The binder covers a long helical face of its target, a GRF-type domain-containing protein from Cucumis, along with a neighbouring patch of strands. Hydrophobic side chains run along this surface, with charged ones beside them. We work from computed models of the two proteins together, so every structure and binding outcome is a prediction, not a measurement.

Target sequence: MSSSEIYEESYLECYCGVAAKLRMSHTEKGPFRLFYNCPKEISQQCGFFHWADEREPSNDRHANELDLIRNVCIRLTERLDEIVEEHEDEKEEWEREKAELTLKLSTLQTQLDDIHNRVRITNESFSMPPFESLSIRDDDDDNTLVIYTL

Starting binder: SRLSPREQLMQLVVVIAAALFMYRQGASIREIRNVIRRSREAIEREPEPGWGARATIAVLRALEELSDEELERLLRDPEAMLDFVERELRKQ

Here is the predicted structure of the unmutated complex.
């Protein structure tokens, strides 16, 4: 599908007798050129097709106005391409900065966890909390465990 | 699947072209506002719009907020319309 729907009501009728639909071509050969065709779904379309700039072929001023609109679309697309490129460059820079900050946060969290663990081990001499304590088994001489908490 | 930001912004080009064409065919400002509004509403139905779709919505809203006199000036002068659209896009 190399076209976009623009306007549901128009001045022309397709061969089915209903108002033709105005569309914009997105094809490589004719980008942004306006045309009318059958408004029905593709499987039911009657094959009516009429370029909008050929609607009144004896009117050179009308054709020039449609060319102007087409040229505005081309120029707008060129500016959009620039804006999109700038946005994608900014997004890539942001993703790099985000990744760097994420790594720094992960490193700091690891350091903080290590500090907390060292403080907890240092202070454990007074606390023997009953939760999650390992069971000590009497049948293993080398299986004595020191229970640390916190 | 997901459209690229450029593909999302192509809908904006279509709406601008439609407005410019409708004006030259004698459509009223009210009819043109209806096309702009319906186009914006259609894009807003997307549950998680990408940046290009959000930028398109923002430009269409900016057009909807113009007075009739301001909108008609842009419709008469495609260069002015192009400049307006670019300025609004660059805010996004």
């Amino acid at each position: 599908m190399s076209s976009s729907e623009i306007y549901e009501e128009s001045y022309l009728e397709c061969y089915c007798g209903v108002a033709a639909k105005l569309r914009m071509s997105h094809t490589e050969k004719g980008p942004f050129r306006l045309f009318y065709n059958c408004p029905k779904e593709i499987s039911q379309q009657c094959g009516f097709f009429h370029w909008a700039d050929e609607r009144e072929p004896s009117n050179d001023r009308h054709a020039n106005e449609l060319d102007l609109i087409r040229n505005v679309c081309i120029r707008l697309t060129e500016r959009l391409d620039e804006i999109v490129e700038e946005h994608e460059d900014e997004k890539e820079e942001w993703e790099r900065e985000k990744a760097e900050l994420t790594l720094k946060l992960s490193t700091l969290q690891t350091q903080l966890d290590d500090i907390h663990n060292r403080v907890r081990i240092t202070n454990e001499s007074f606390s023997m909390p009953p939760f999650e304590s390992l069971s000590i088994r009497d049948d293993d001489d080398d299986n004595t465990l020191v229970i640390y908490t916190l | 699947s997901r459209l690229s930001p450029r593909e999302q912004l192509m809908q904006l080009v279509v709406v601008i072209a439609a407005a410019l064409f409708m004006y030259r065919q004698g459509a009223s400002i009210r009819e043109i506002r209806n096309v702009i509004r319906r186009s914006r509403e259609a894009i807003e139905r997307e549950p998680e719009p990408g940046w290009g779709a959000r930028a398109t919505i923002a430009v269409l809203r900016a057009l909807e907020e113009l007075s009739d006199e301001e909108l008609e000036r842009l419709l008469r002068d495609p260069e002015a319309m192009l400049d307006f659209v670019e300025r609004e896009l660059r805010k996004q």

The binder's helix 1 lies across the target from V84 to the strands, helix 5 runs beside the target's L68 to E86, and helix 3 reaches its I83 and H87. Every change is to the binder, and each step begins from the best design so far.

Should we expect F21Y/Q25R/W51F to improve, impair or maintain binding? It likely maintains it, so we keep the starting design. In helix 1, Y21 stays against the target's L22, L34 and L66, trading contact with A52 for a hydrogen bond to Y36. Binder R25 only grazes the target's H62, and F51 covers the target's I83 and H87 as tryptophan did. Both aromatic swaps seem to preserve the existing fit.

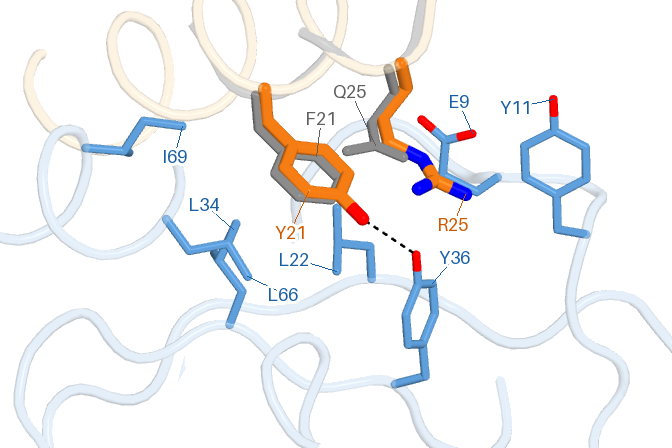
F21Y and Q25R near the target's L22, L34, Y36 and L66, with old side chains gray, new ones orange and target residues blue. Throughout, dashed lines are the polar contacts of just the one model drawn; the discussion ignores those that don't recur across predictions.

Is it true that L9V/P78I/D83Q would impair recognition of the target? True, and the predicted loss is large. Binder L9 lay against the target's L80, P78 against its L68 and V72, and D83 paired with its R79. The variant has no reliable modelled placement, so we cannot tell which change matters.

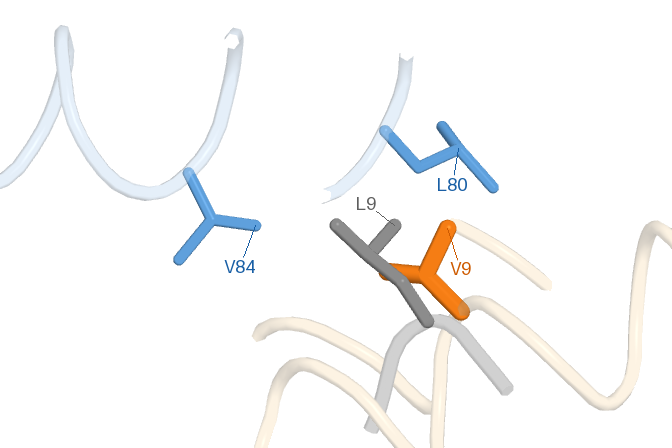
L9V beside the target's L80 and V84.

Would A17G/L82F/E86Y be a gain or a loss for binding? Neither, by prediction, and we leave it behind. Binder G17, like alanine, hardly reaches the target. In helix 5, F82 keeps the target's R75, L76 and R79 but loses V72, while Y86 exchanges a salt bridge with R79 for packing against R79 and I83. The new ring contacts may offset what is lost.

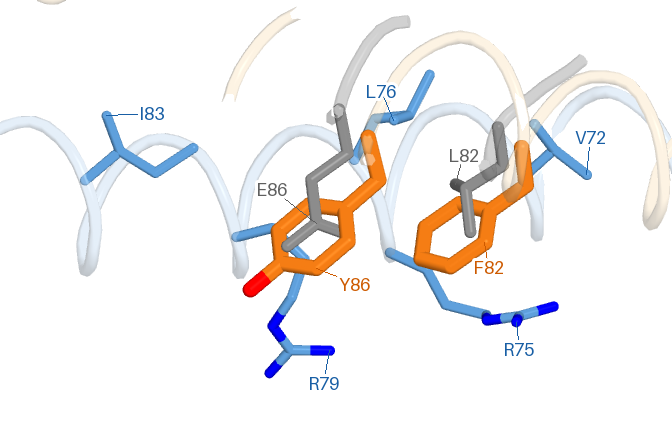
L82F and E86Y with the target's V72, R75, L76, R79 and I83.

Would you call F21G/W51Y/D83V beneficial, detrimental or neutral? Detrimental, the models say. Glycine has no side chain to fill the hydrophobic space that binder F21 occupied among the target's L22, L34, A52 and L66. Binder Y51 keeps the target's H87 but loses I83, and V83 cannot pair with the target's R79. Any of these losses could contribute.

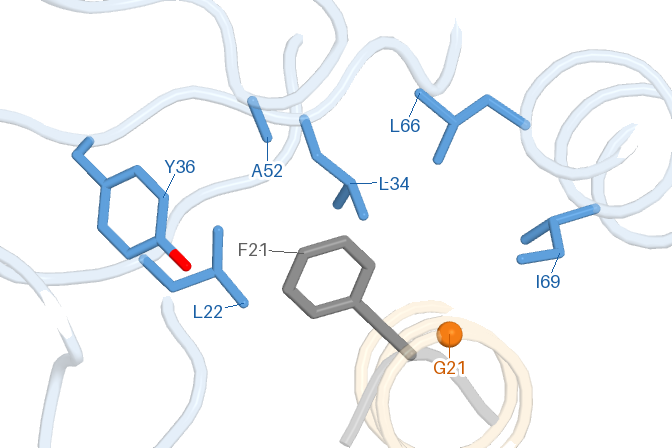
F21G among the target's L22, L34, A52 and L66.

Is P5D/Q8E/Q25R an improvement over the best design so far? No, its predicted binding is on par, and the starting design stays. Binder D5 gives up proline's contact with the target's V84, and position 8 has no lasting partner before or after. Binder R25 lies near the target's R55, another positive charge, so none of the new charges finds a salt bridge.

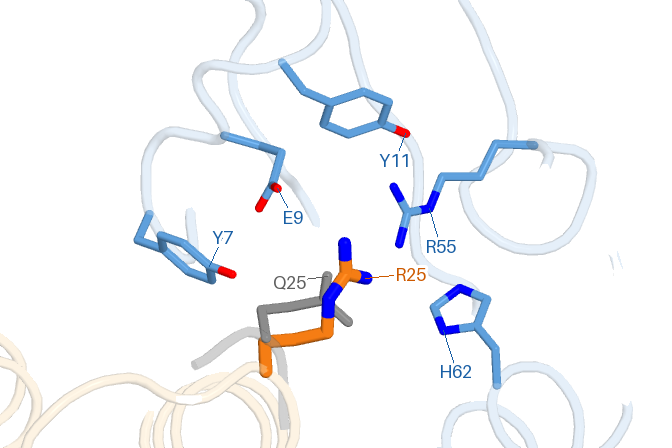
Q25R near the target's E9, R55 and H62.

What do you estimate A18I/F21Y/W51F does to binding? It likely improves it, and we carry all three changes forward. Binder A18 touched the target's I6, whereas the larger I18 rests on L22 in the strands. Binder Y21 retains the target's L22, L34 and L66, adds I69 and hydrogen-bonds to H62, while F51 holds the target's I83 and H87. The aromatic swaps brought no gain alongside Q25R earlier, so I18 may help fill this patch, although it is never tested alone.

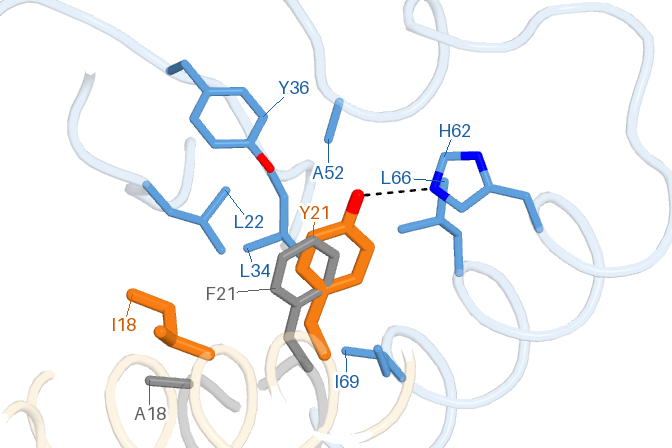
F21Y and A18I with the target's L22, L34, H62, L66 and I69.

Suppose someone claims R6K/A17W/R90V would impair recognition: is that true? No, predicted recognition stays steady, and the changes are not kept. Binder W17 reaches the target's M24, F32, L34, I69 and C73, far beyond alanine's reach. Binder K6 preserves the salt bridge to the target's D81, but V90 loses arginine's bridges to the target's E82 and E86. The binder also shifts position, so the ring's gains may be paid for elsewhere.

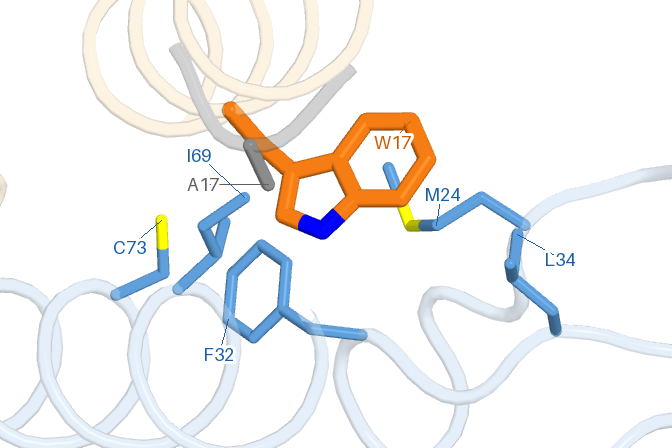
A17W among the target's M24, F32, L34, I69 and C73.

Does L20M/Q25R/E79D bring a gain or a loss? A predicted gain, and this becomes the best design so far. Binder M20 touches the target's V72 as leucine did, and D79 keeps the salt bridge to the target's R75. At the end of helix 1, Q25 had hydrogen-bonded to the target's R55 and E65. Now R25 bridges to the target's E9, E56 and E65 and lies against H62, despite positive R61 nearby.

Arginine suits that acidic cluster and plausibly explains the gain, though other changes accompany it. It made no such bridges in the earlier steps, so its value seems to depend on the surrounding design.

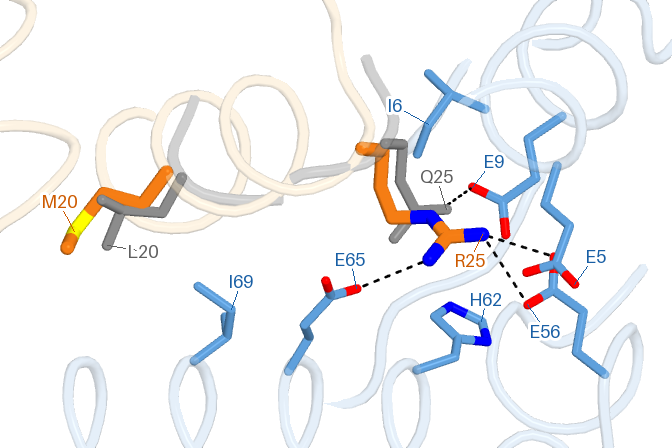
Q25R and L20M with the target's E9, E56, H62, E65 and I69.

Which word fits A17I/Y21I/L89M: beneficial, detrimental or neutral? Detrimental, by a wide predicted margin. Binder I17 extends from the target's M24 to I69, V72 and C73, and M89 adds the target's L80 to I83. But binder I21 touches only the target's I6 and I69, abandoning L22, L34, H62 and L66. A branched side chain seems a poor substitute for the ring, though crowding at 17 could also contribute.

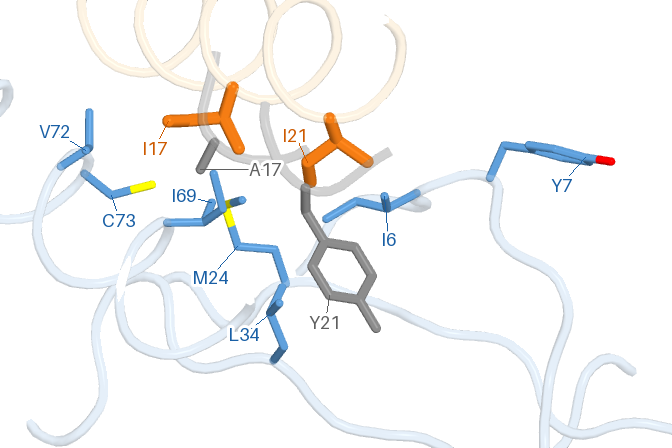
Y21I and A17I with the target's I6, M24, L34, I69, V72 and C73.

Does V14F/R24Q/F51I improve on the best design so far? No, predicted binding falls sharply. Binder F14 adds the target's S4 and R23 to M24, and Q24 adds the target's I69 to E65. However, binder I51 loses the target's I83, V13 leaves the target's L80, and Y21 switches its hydrogen bond from the target's H62 to Y36. Extra bulk by the strands may unsettle helix 1, or the missing ring at 51 may matter more.

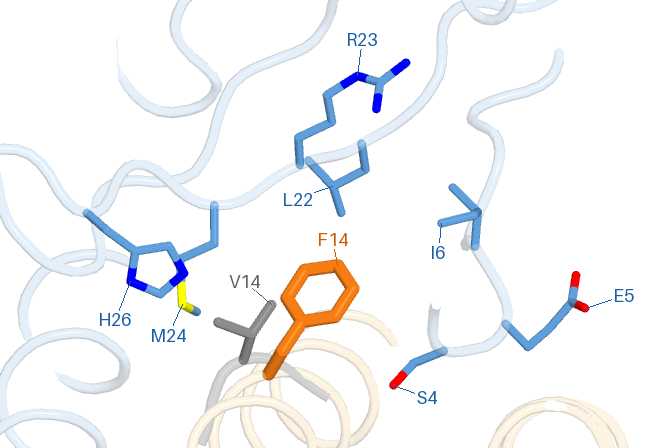
V14F near the target's S4, R23 and M24.

Would you estimate that L9F/F51M/L82K improves, impairs or maintains binding? It likely impairs it. Binder F9 spreads from the target's L80 onto I83 and V84, while M51 loses I83. Binder K82 still touches the target's R75 and L76, but brings positive charge beside an arginine. Binder V13 and I16 both leave the target's L76, which suggests looser packing midway along the helix.

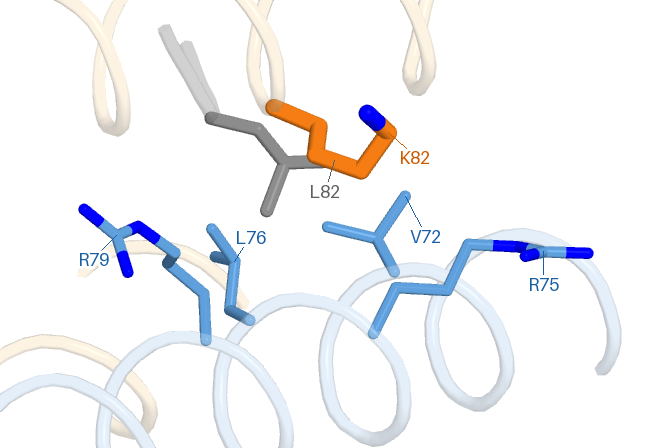
L82K with the target's V72, R75, L76 and R79.

True or false: would R25M/A27E/F51D impair recognition? True, the modelled impairment is severe. Binder M25 still touches the target's H62 but has no charge to pair with E9, E56 and E65. Binder D51 only brushes the target's H87 and leaves I83, while loop position 27 has no steady partner either way. Removing charge from an acidic site and adding it at a partly hydrophobic one could both be costly.

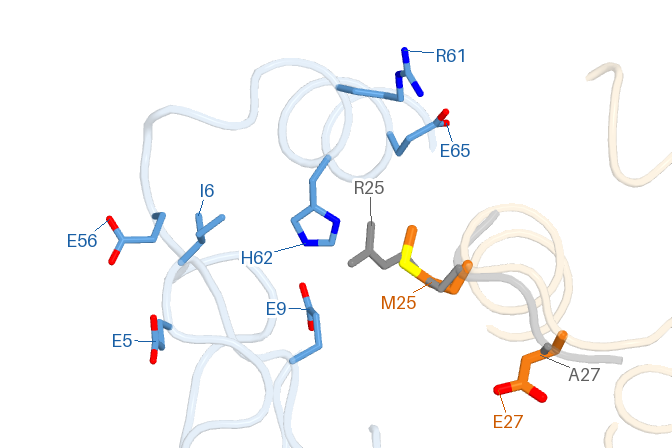
R25M and A27E near the target's E9, E56, H62 and E65.

Would binding gain or lose from L9F/R25K/L82F? It is predicted to lose. Binder K25 is positive, yet makes none of arginine's salt bridges, perhaps because it lacks that broad charged tip. Binder F9 again adds the target's I83 and V84, and F82 adds the target's R79. As in the previous step containing L9F, binder V13 leaves the target's L76 and L80.

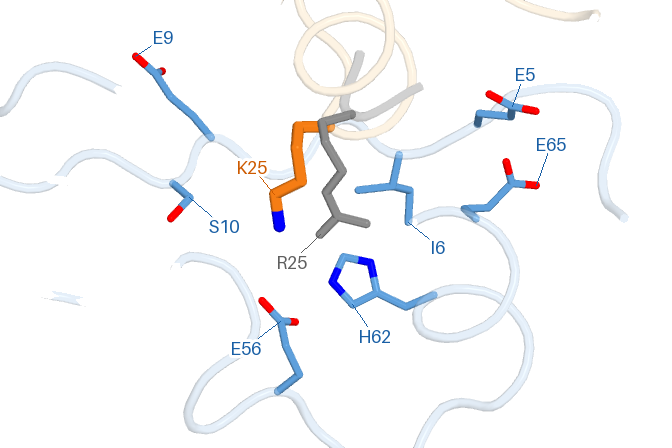
R25K near the target's E9, E56, H62 and E65.

Is R6Q/I18K/R24E best described as beneficial, detrimental or neutral? The prediction is detrimental. Binder Q6 touches the target's V84 but loses the salt bridge to D81. Binder K18 keeps the target's L22, loses R23 and brings charge to a hydrophobic patch. Binder E24 lies against the target's E65, putting acid beside acid. Each is a plausible mismatch.

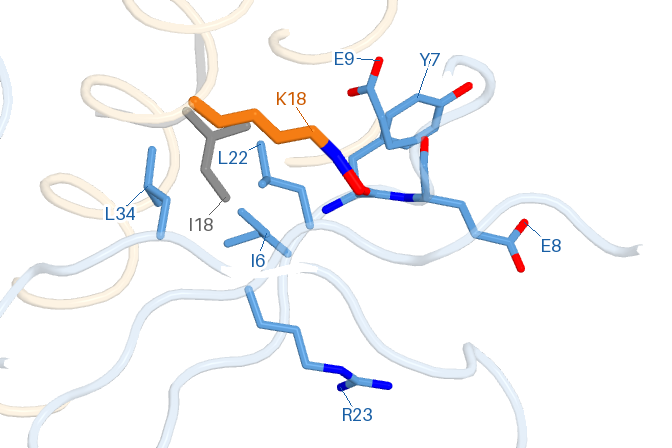
I18K near the target's L22, R23 and L34.

Is I16F/I18T/P78L an advance on the best design so far? No, it is a large predicted setback. Binder I16 rested on the target's L76, I18 on its L22 and R23, and P78 on its L68 and V72. The models cannot place the variant with confidence, leaving no new contacts to explain the result.

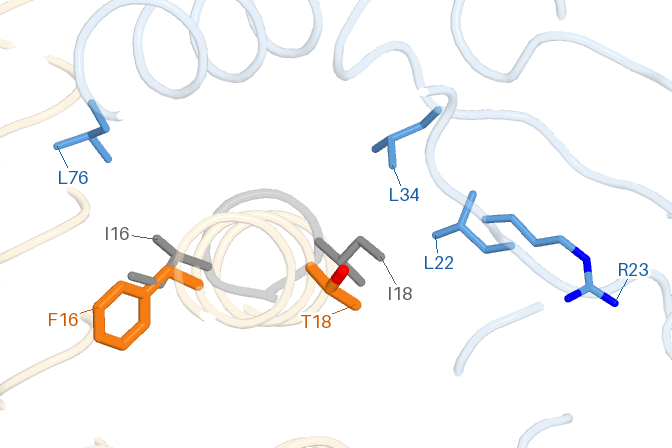
I18T and I16F with the target's L22, R23, L34 and L76.

How do you expect P5A/R25H/G26N to affect binding? It likely impairs it. Binder A5 settles against the target's V84, which proline only grazed, and N26 in the loop skims the target's S3 and S4 instead of I6. Binder H25 hydrogen-bonds to the target's H62 but loses the bridges to E9, E56 and E65. Shorter and usually uncharged, histidine seems less suited to that cluster.

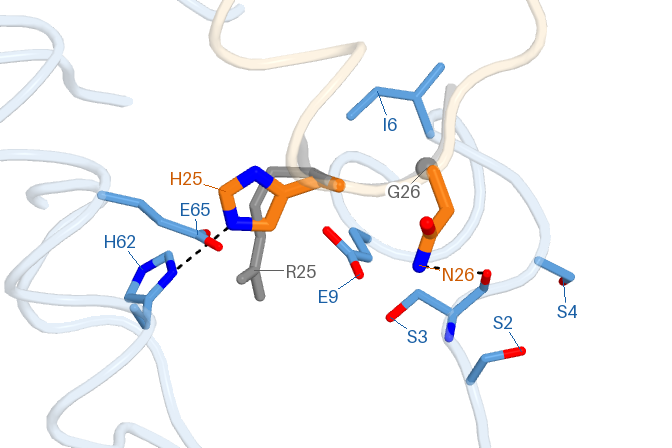
R25H and G26N near the target's S3, S4, E9, H62 and E65.

Does the claim that L9E/A17I/P78R would impair recognition hold? It does, with a steep predicted decline. Binder E9 puts negative charge against the target's hydrophobic L80 and V84, close to acidic D81. Binder R78 keeps the target's V72 but loses L68. Binder I17 again reaches the target's I69, V72 and C73, so added contact there is evidently no guarantee of a better design.

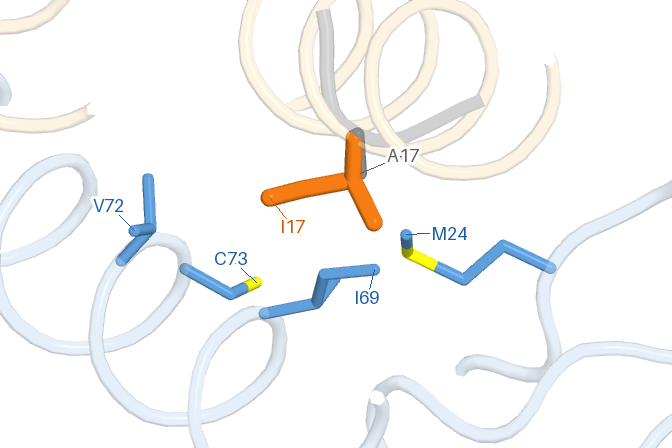
A17I with the target's M24, I69, V72 and C73.

The best design overall carries A18I/L20M/F21Y/Q25R/W51F/E79D. Its predicted binding is far better than that of the starting design, and its interface is modelled with confidence.

Final binder: SRLSPREQLMQLVVVIAIAMYMYRRGASIREIRNVIRRSREAIEREPEPGFGARATIAVLRALEELSDEELERLLRDPDAMLDFVERELRKQ

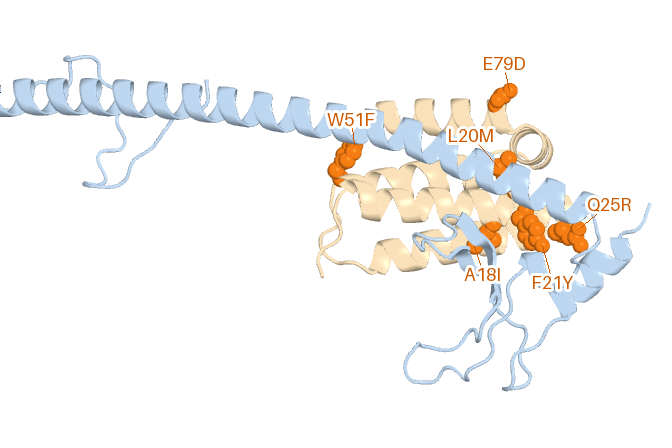
The whole final complex, with the target pale blue, the binder pale orange and side chains that differ from the start as orange spheres.

So what does this target want? Remembering that changes always came in groups, the predictions favor an aromatic ring at binder position 21 among the target's L22, L34 and L66, with hydrophobic I18 beside it. They favor arginine at 25, when it can reach the target's E9, E56 and E65, and phenylalanine or tryptophan at 51 against the target's I83 and H87.

Between these sites, the favored design keeps binder L9, V13, I16, M20, P78 and L82 on the target's hydrophobic stripe from L68 to L80. Complementary charges line its edge: binder R6 meets the target's D81, and binder D79 and D83 meet the target's R75 and R79.

The predictions argue against removing the ring at 21 or 51, replacing R25 even with lysine, and putting charge at 9, 18 or 82. Every step that replaced L9 or P78 fared worse, and extra bulk at 14 or 17 never came with a predicted gain.